Student: This site mixes exposed aromatic and aliphatic side chains with charged groups and strand backbone, so a binder has to cover greasy surface while satisfying the polar groups beside it. The target is a threonyl-tRNA synthetase editing domain-containing protein from Euryarchaeota.

Its sequence: MHLLFKHVDYIYWKTKKKAVKNREELNEENRERRIEEALLVYLAIEEGDSDKIDDAVNEILDVSGRIKAKRIVLFPFIHLFIDKPASPEVSMHILDEITKKLGMEVYRIPFGWYKEYEYRSKGHPLSTLSRRV

The starting minibinder, 72 residues long: GEVRVRFRGREYTLDEFRRVAARAREEYLALTRAGKLTEEERRYYAQVLSALIDAEARVRNGGRTRIREEYQ

In silico complex, binder last:
Amino acid sequence: MHLLFKHVDYIYWKTKKKAVKNREELNEENRERRIEEALLVYLAIEEGDSDKIDDAVNEILDVSGRIKAKRIVLFPFIHLFIDKPASPEVSMHILDEITKKLGMEVYRIPFGWYKEYEYRSKGHPLSTLSRRV
Amino acid sequence: GEVRVRFRGREYTLDEFRRVAARAREEYLALTRAGKLTEEERRYYAQVLSALIDAEARVRNGGRTRIREEYQ
Repeated sequence: MHLLFKHVDYIYWKTKKKAVKNREELNEENRERRIEEALLVYLAIEEGDSDKIDDAVNEILDVSGRIKAKRIVLFPFIHLFIDKPASPEVSMHILDEITKKLGMEVYRIPFGWYKEYEYRSKGHPLSTLSRRV
Repeated sequence: GEVRVRFRGREYTLDEFRRVAARAREEYLALTRAGKLTEEERRYYAQVLSALIDAEARVRNGGRTRIREEYQ
């Protein structure tokens, strides 16, 4: 699993067209949203990453602690220098498990949709980080 | 296709930067398999990824994506 972290003043997204057949359901809370003061976490989920859920949670908590972020926004994203992406079903399951185990304020950008989005990086030395598990 | 990428003091067309990112992907995967990825290399690849992701989103969204980050 490859994780890309952005410490942001805000992240805004709005869902657009369907991107894949098996996708996360939209509701009033996840279709379009703005989250202030967050750690934005791009996740590229690979085949075999069911065994990496705890490692991913630990990396997210470590980075969150280092930058003192109080909110997490998970952004599923398959093009982060990985070899073999997991299936949509496995990916959504892993996202669910990560969400449950973080134990803090967590939001999810919906899997399987094209999105327009914008953010403002805080621009400090730790505002863009990556981890691989 | 008129999205420009500013990265580490240089300006690229999107096609030029896609080639930079393709090479970076190959290098990153090789260094990761070898266990030789330094902190400087990790930062470089994270920045390449971030710049590519943002440029592709700008193309997809017709330039409405707003991103305020500088790559050094």

How do they meet?

Tutor: The binder's first helix lies against the target loop bearing Phe81, its second helix crosses that loop and the neighboring strands, and its third strand runs alongside target Tyr119. Every structure and every binding outcome here is a computational prediction, not an experimental measurement.

Student: Each variant builds on the best so far, the working design. What does T65L/E69Y do?

Tutor: Binder Thr65 hydrogen-bonds to the backbone of target Tyr117, while binder Glu69 forms a salt bridge with target Lys6 and hydrogen bonds with target Tyr119 and Thr128. The variant ranks worse. The binder shifts; its Leu65 rests against target Glu116 and Tyr117, but its Tyr69 finds no steady partner. The added packing probably cannot repay the lost polar bonds.

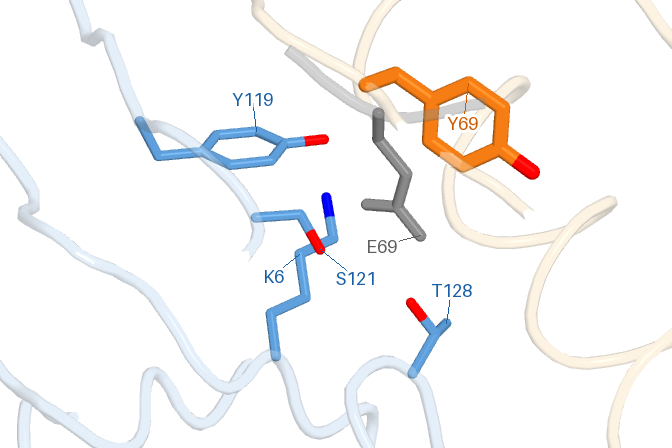
E69Y near target Lys6, Tyr119 and Thr128, with the old side chain gray, the new one orange and target residues blue. Only one of the repeated predictions is pictured each time, with dashes for its possible hydrogen bonds; the description keeps to bonds found in a majority of the models.

Student: What about R60I/T65I?

Tutor: Binder Arg60 only grazes target Tyr114, and binder Thr65 has that backbone bond. Predicted affinity is lower. Both isoleucines find contacts, on target Tyr114, Glu116 and Tyr117, but the hydrogen bond disappears, suggesting that threonine's hydroxyl is useful.

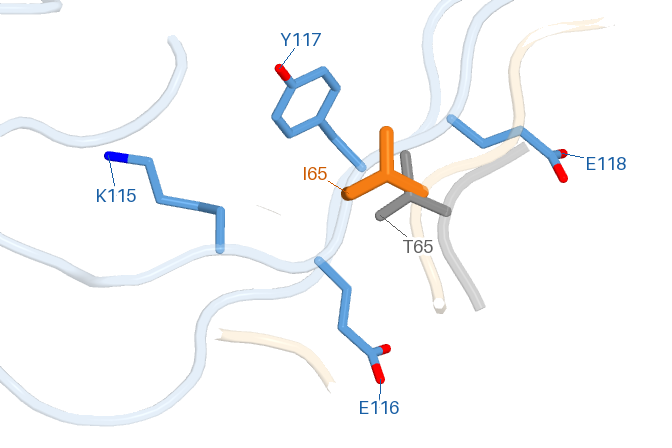
T65I beside target Lys115, Glu116, Tyr117 and Glu118.

Student: And R43Q/A57S?

Tutor: In the binder's second helix, Arg43 has no steady partner and Ala57 sits against target Tyr117. This pair is expected to help, and it enters the working design. Binder Gln43 and Ser57 merely brush target Thr128 and Tyr117, respectively, so the contacts do not explain the gain.

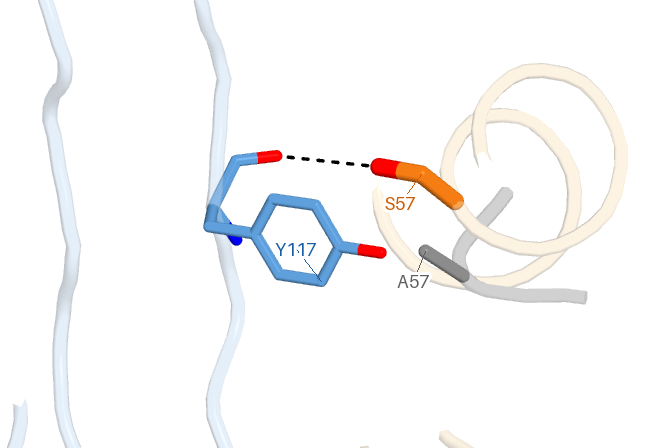
A57S beside target Tyr117.

Student: How does L49I/I53V fare?

Tutor: Binder Leu49 nestles against target Leu80 and Phe81, and binder Ile53 against target Tyr42 and Phe77. The variant ranks far worse. The pose moves, and although binder Val53 keeps both partners, binder Ile49 loses target Leu80. Branching near the backbone may fit poorly at 49, though neither substitution is tested alone.

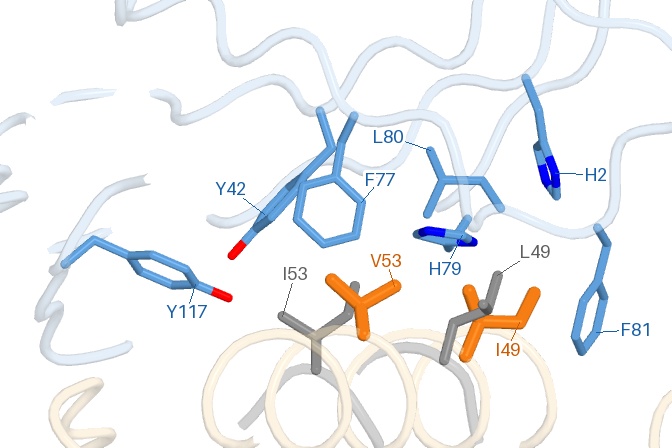
L49I/I53V among target Tyr42, Phe77, Leu80 and Phe81.

Student: What happens with A21M/L49F?

Tutor: Ala21, in the binder's first helix, hardly reaches target Phe81, while binder Leu49 spans target Leu80 and Phe81. The pair is predicted to weaken binding greatly. Both new side chains meet target Phe81, but contact with target Leu80 goes, and the shifted binder loses hydrogen bonds to target His2 and Ile82. Crowding around the loop is a plausible cause.

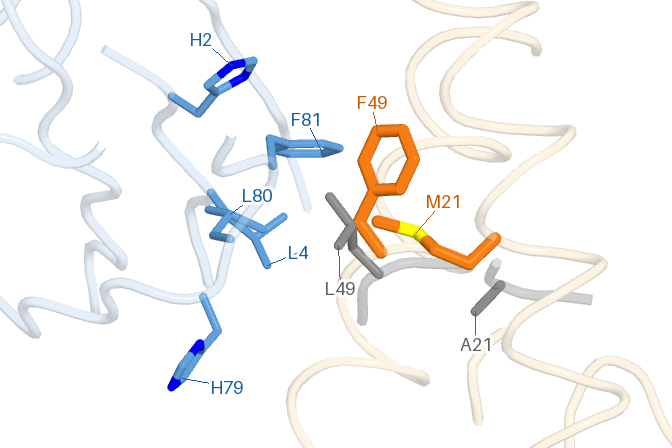
A21M/L49F near target His2, Leu80 and Phe81.

Student: And R25M/N61Y?

Tutor: Binder Arg25 lies on target Phe81 and hydrogen-bonds to the backbone of target Ile82; binder Asn61 skims target Glu116. Predicted affinity is far lower. No reliable pose emerges, so there are no new contacts to interpret. Methionine cannot make arginine's hydrogen bond, which may contribute.

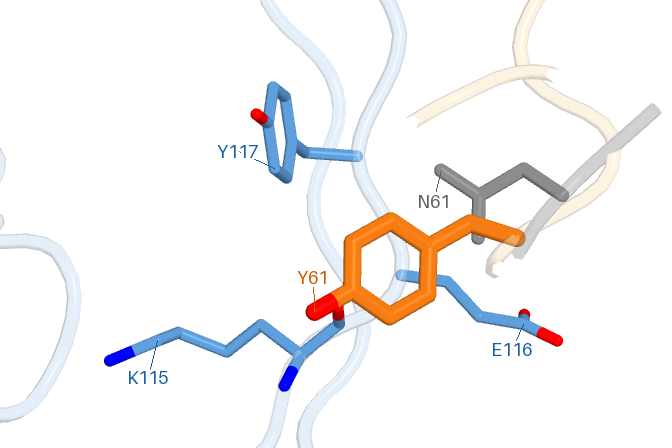
N61Y, laid onto the earlier design's pose, near target Lys115, Glu116 and Tyr117.

Student: What comes of L49W/N61Q?

Tutor: Binder Leu49 again starts on target Leu80 and Phe81, with binder Asn61 just reaching target Glu116. This is expected to hurt considerably. Binder Gln61 bonds to the backbone of target Lys115 and Glu116, while binder Trp49 trades target Leu80 for Ser130. The pose shifts and first-helix contacts drop away, perhaps because the indole is too bulky.

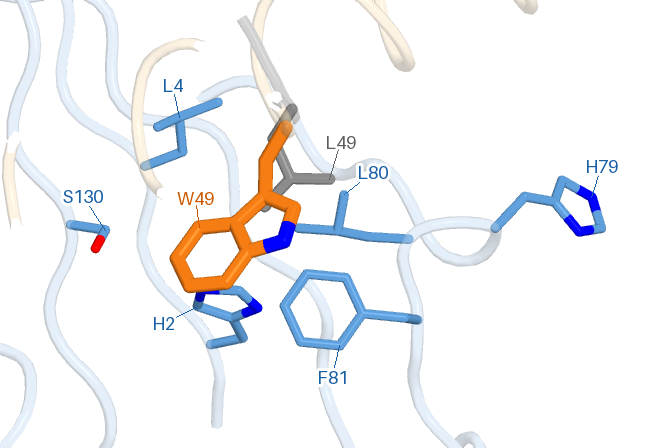
L49W among target Leu80, Phe81 and Ser130.

Student: How about Q47N/I53V?

Tutor: Binder Gln47 lightly touches target Thr128, and binder Ile53 rests on target Tyr42 and Phe77. The variant ranks better and becomes the working design. The new residues keep those contacts, but the binder resettles so that its Asp54 hydrogen-bonds to target Tyr42 and Tyr117. The smaller valine may allow that approach. Its acceptance here also points to L49I as the likelier problem earlier.

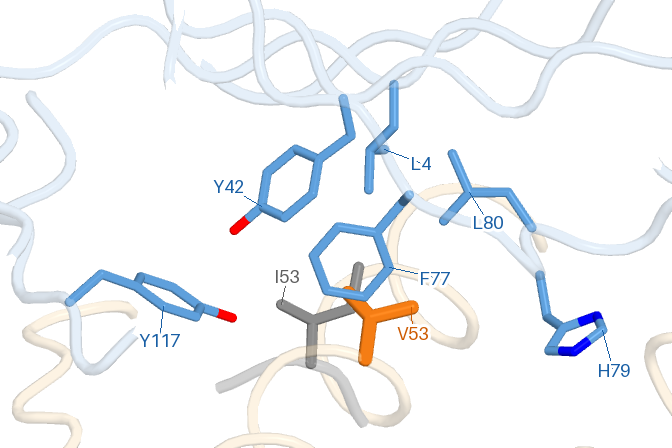
I53V among target Tyr42, Phe77, Leu80 and Tyr117.

Student: What does T65Y/E69Y do?

Tutor: Binder Thr65 leans on target Tyr117; binder Glu69 pairs with target Lys6 and bonds to target Ser121 and Thr128. The substitutions are predicted to diminish binding sharply. Binder Tyr65 has no stable contact, and binder Tyr69 only brushes target Tyr119. The rings seem unable to replace what the smaller polar residues supply.

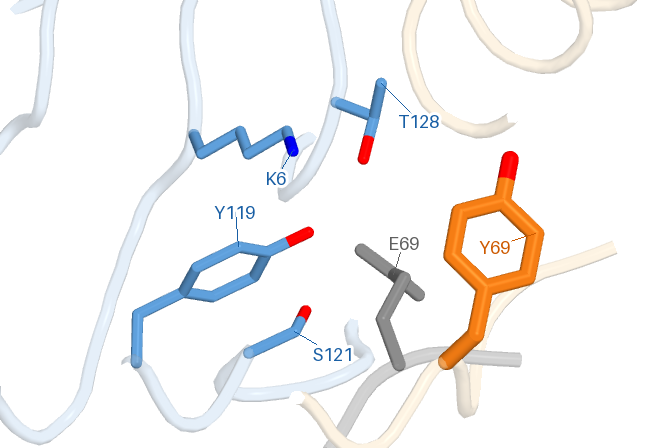
E69Y near target Lys6, Tyr119, Ser121 and Thr128.

Student: And V48A/L52F?

Tutor: Val48 and Leu52, in the binder's second helix, both graze target Phe81. This variant ranks much worse. Binder Ala48 loses touch and binder Phe52 settles on that ring, while binder Ala24 leaves it and binder Arg25 loses its backbone bond. The new phenylalanine may compete with the first helix for the loop.

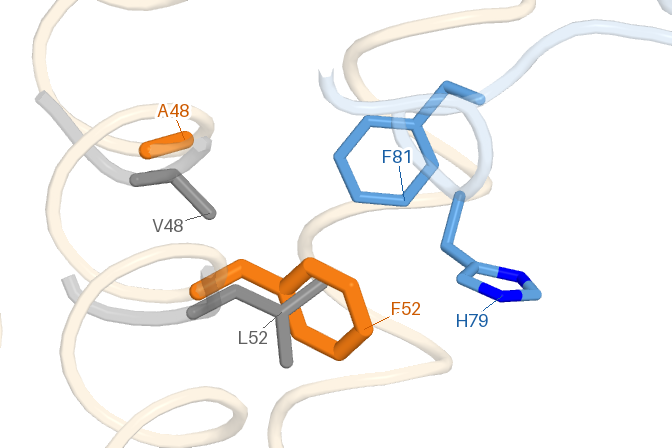
V48A/L52F beside target His79 and Phe81.

Student: What about L52Y/R68Y?

Tutor: Binder Leu52 has that marginal contact with target Phe81. Binder Arg68 pairs backbone to backbone with target Tyr119 and Ser121, its side chain close to target Arg120. Predicted affinity is higher, and both substitutions carry forward. Binder Tyr52 has no steady partner, while binder Tyr68 keeps the strand pairing and lies across target Glu118 and Arg120. Relief of repulsion between positive charges is a likely reason, though the two substitutions are not tested separately.

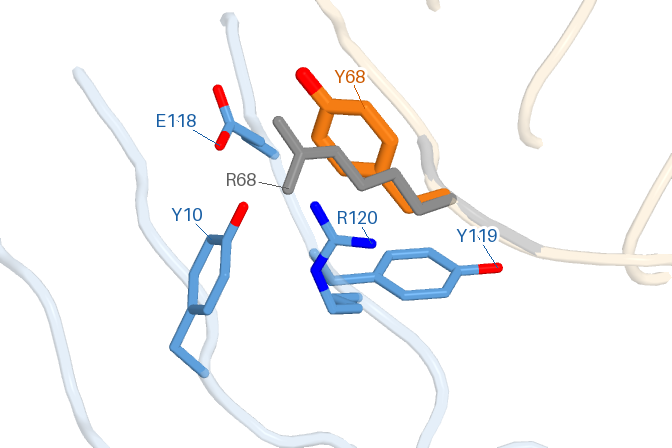
R68Y near target Tyr10, Glu118, Tyr119 and Arg120.

Student: How does Q43N/L49K do?

Tutor: Binder Gln43 now hydrogen-bonds to the backbone of target Thr128, and binder Leu49 covers target Leu80 and Phe81. The pair is expected to hurt badly. The shorter binder Asn43 loses its partner. Binder Lys49 keeps both contacts and bonds to target Ser130, but binder Tyr28 leaves target His2. Placing a charge in this greasy spot is probably costly.

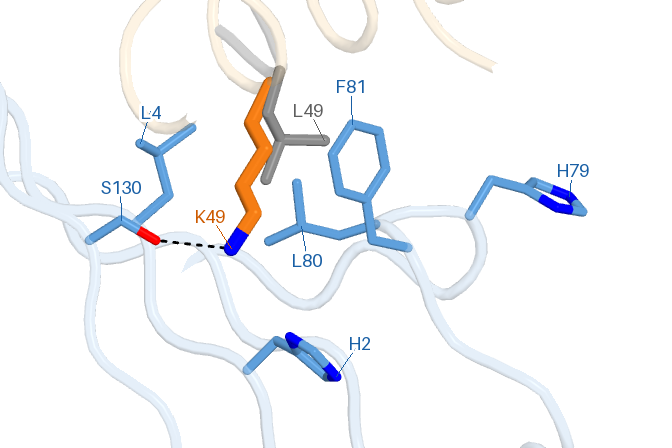
L49K among target His2, Leu80, Phe81 and Ser130.

Student: And V53T/D54E?

Tutor: Binder Val53 fits against target Tyr42, Phe77 and Leu80, while binder Asp54 hydrogen-bonds to target Tyr42, Tyr117 and Tyr119. The variant ranks far worse. Its placement is too uncertain to give contacts. Threonine puts a hydroxyl into a nonpolar patch and glutamate extends the carboxylate's reach; either could spoil the fit.

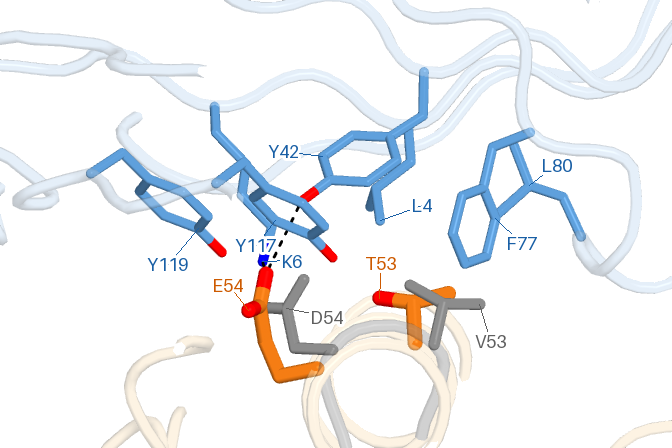
V53T/D54E among target Tyr42, Phe77, Tyr117 and Tyr119.

Student: What happens with L49M/Y68F?

Tutor: Binder Leu49 touches target Leu80 and Phe81, and binder Tyr68 lies over target Glu118 and Arg120. These substitutions are predicted to weaken binding. Binder Phe68 preserves the tyrosine's contacts, but binder Met49 misses target Leu80, and binder Ala24 and Tyr28 come off target Phe81. That makes the methionine the likelier cause.

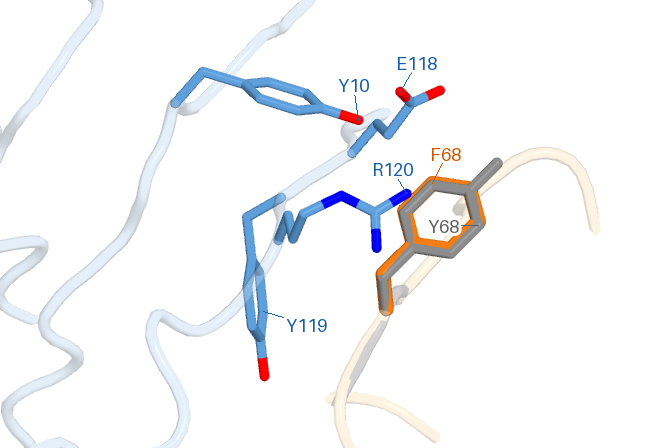
Y68F near target Tyr10, Glu118, Tyr119 and Arg120.

Student: How about A24V/I67M?

Tutor: Binder Ala24 contacts target Phe81, and Ile67, in the binder's third strand, contacts target Tyr117 and Tyr119. Predicted affinity is lower. Both replacements keep their partners; elsewhere, binder Arg60 leaves target Tyr114 and binder Asp54 gains a salt bridge with target Lys6. The contacts offer no clear explanation.

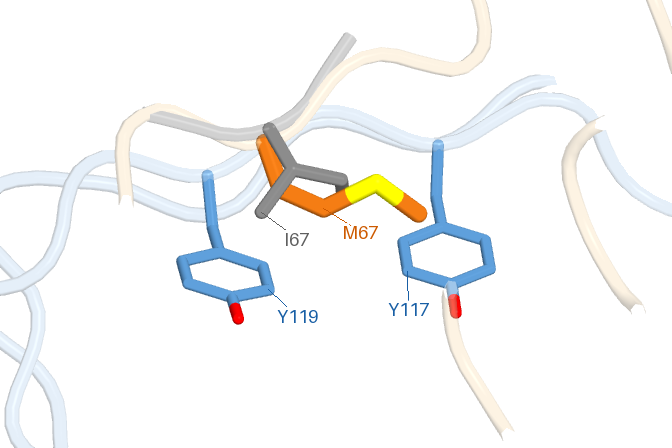
I67M beside target Tyr117 and Tyr119.

Student: What does N61R/E69Q do?

Tutor: Binder Asn61 now bonds to the backbone of target Lys115, and binder Glu69 links target Lys6, Ser121 and Thr128. The pair is predicted to diminish binding greatly. Neither new residue holds a steady contact, and the strand pairing loosens. Glutamine is close to glutamate in size, so the missing charge may matter, alongside the bond lost at 61.

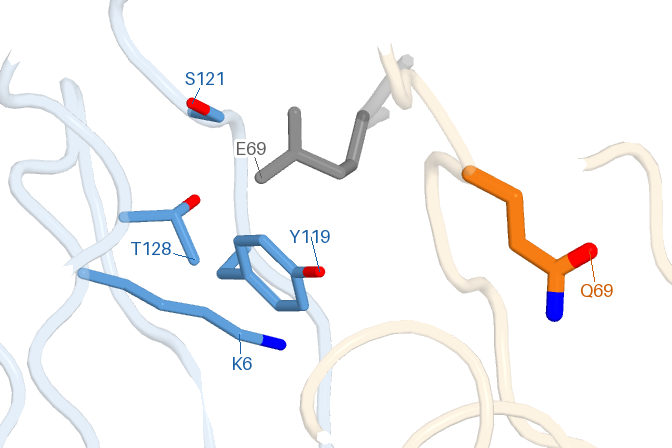
E69Q near target Lys6, Tyr119, Ser121 and Thr128.

Student: And N61A/R66M?

Tutor: Binder Asn61 has that bond to target Lys115, while binder Arg66 pairs with the backbone of target Tyr117 and Tyr119 and rests on target Glu118. This ranks far worse. The binder shifts, its Ala61 loses contact, its Met66 scarcely reaches target Tyr117, and its Asp54 loses bonds to target Tyr42 and Tyr117. Arginine beside the acidic target Glu118 may help hold the strand in place, though losing the asparagine could also be responsible.

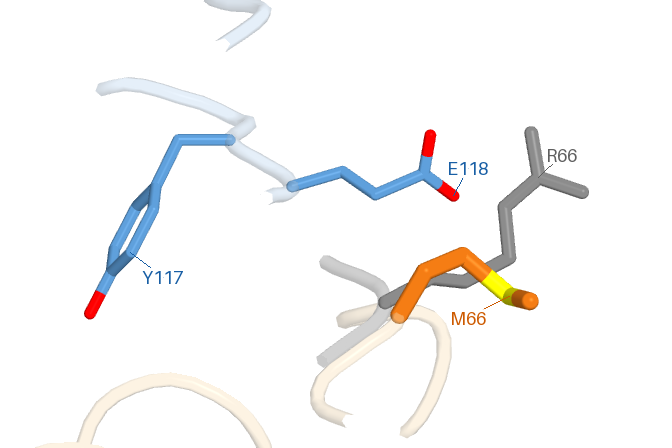
R66M beside target Tyr117 and Glu118.

Student: Which design comes out best overall?

Tutor: The one carrying R43Q/Q47N/L52Y/I53V/A57S/R68Y. It ranks far better than the start, and its interface is predicted with confidence.

Its sequence: GEVRVRFRGREYTLDEFRRVAARAREEYLALTRAGKLTEEERQYYANVLSAYVDAESRVRNGGRTRIYEEYQ

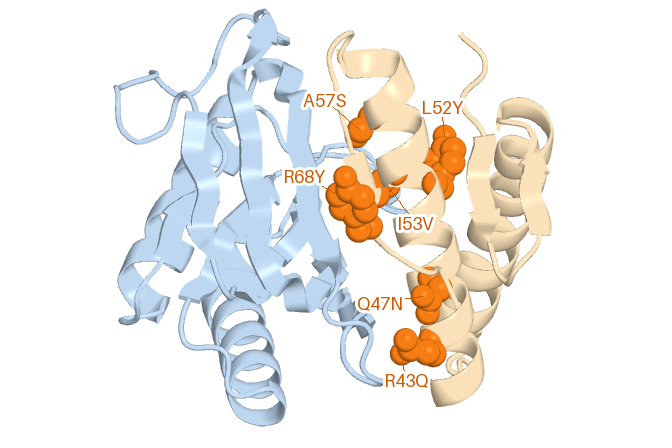
The final complex, with the target pale blue, the binder pale orange and side chains that differ from the start as orange spheres.

Student: So what does this target want from a binder?

Tutor: The predictions favor compact nonpolar side chains at the center: binder Leu49 on target Leu80 and Phe81, and binder Val53 on target Tyr42, Phe77 and Leu80. Binder Ala24, Arg25 and Tyr28 complete the enclosure of target Phe81.

Around that center, they favor well-placed polar groups. The short carboxylate of binder Asp54 meets target Tyr42, Tyr117 and Tyr119, binder Asn61 and Thr65 bond to target backbone, and binder Glu69 offers a negative charge to target Lys6. Binder residues 66 to 68 pair with the target's strand, with arginine beside target Glu118 and an uncharged aromatic ring beside target Arg120.

Because substitutions come in pairs, single-position preferences remain inferences. With that caution, the predictions argue against replacing binder Leu49, crowding target Phe81, facing target Arg120 with a positive charge, or giving up hydrogen bonds and salt bridges for extra bulk.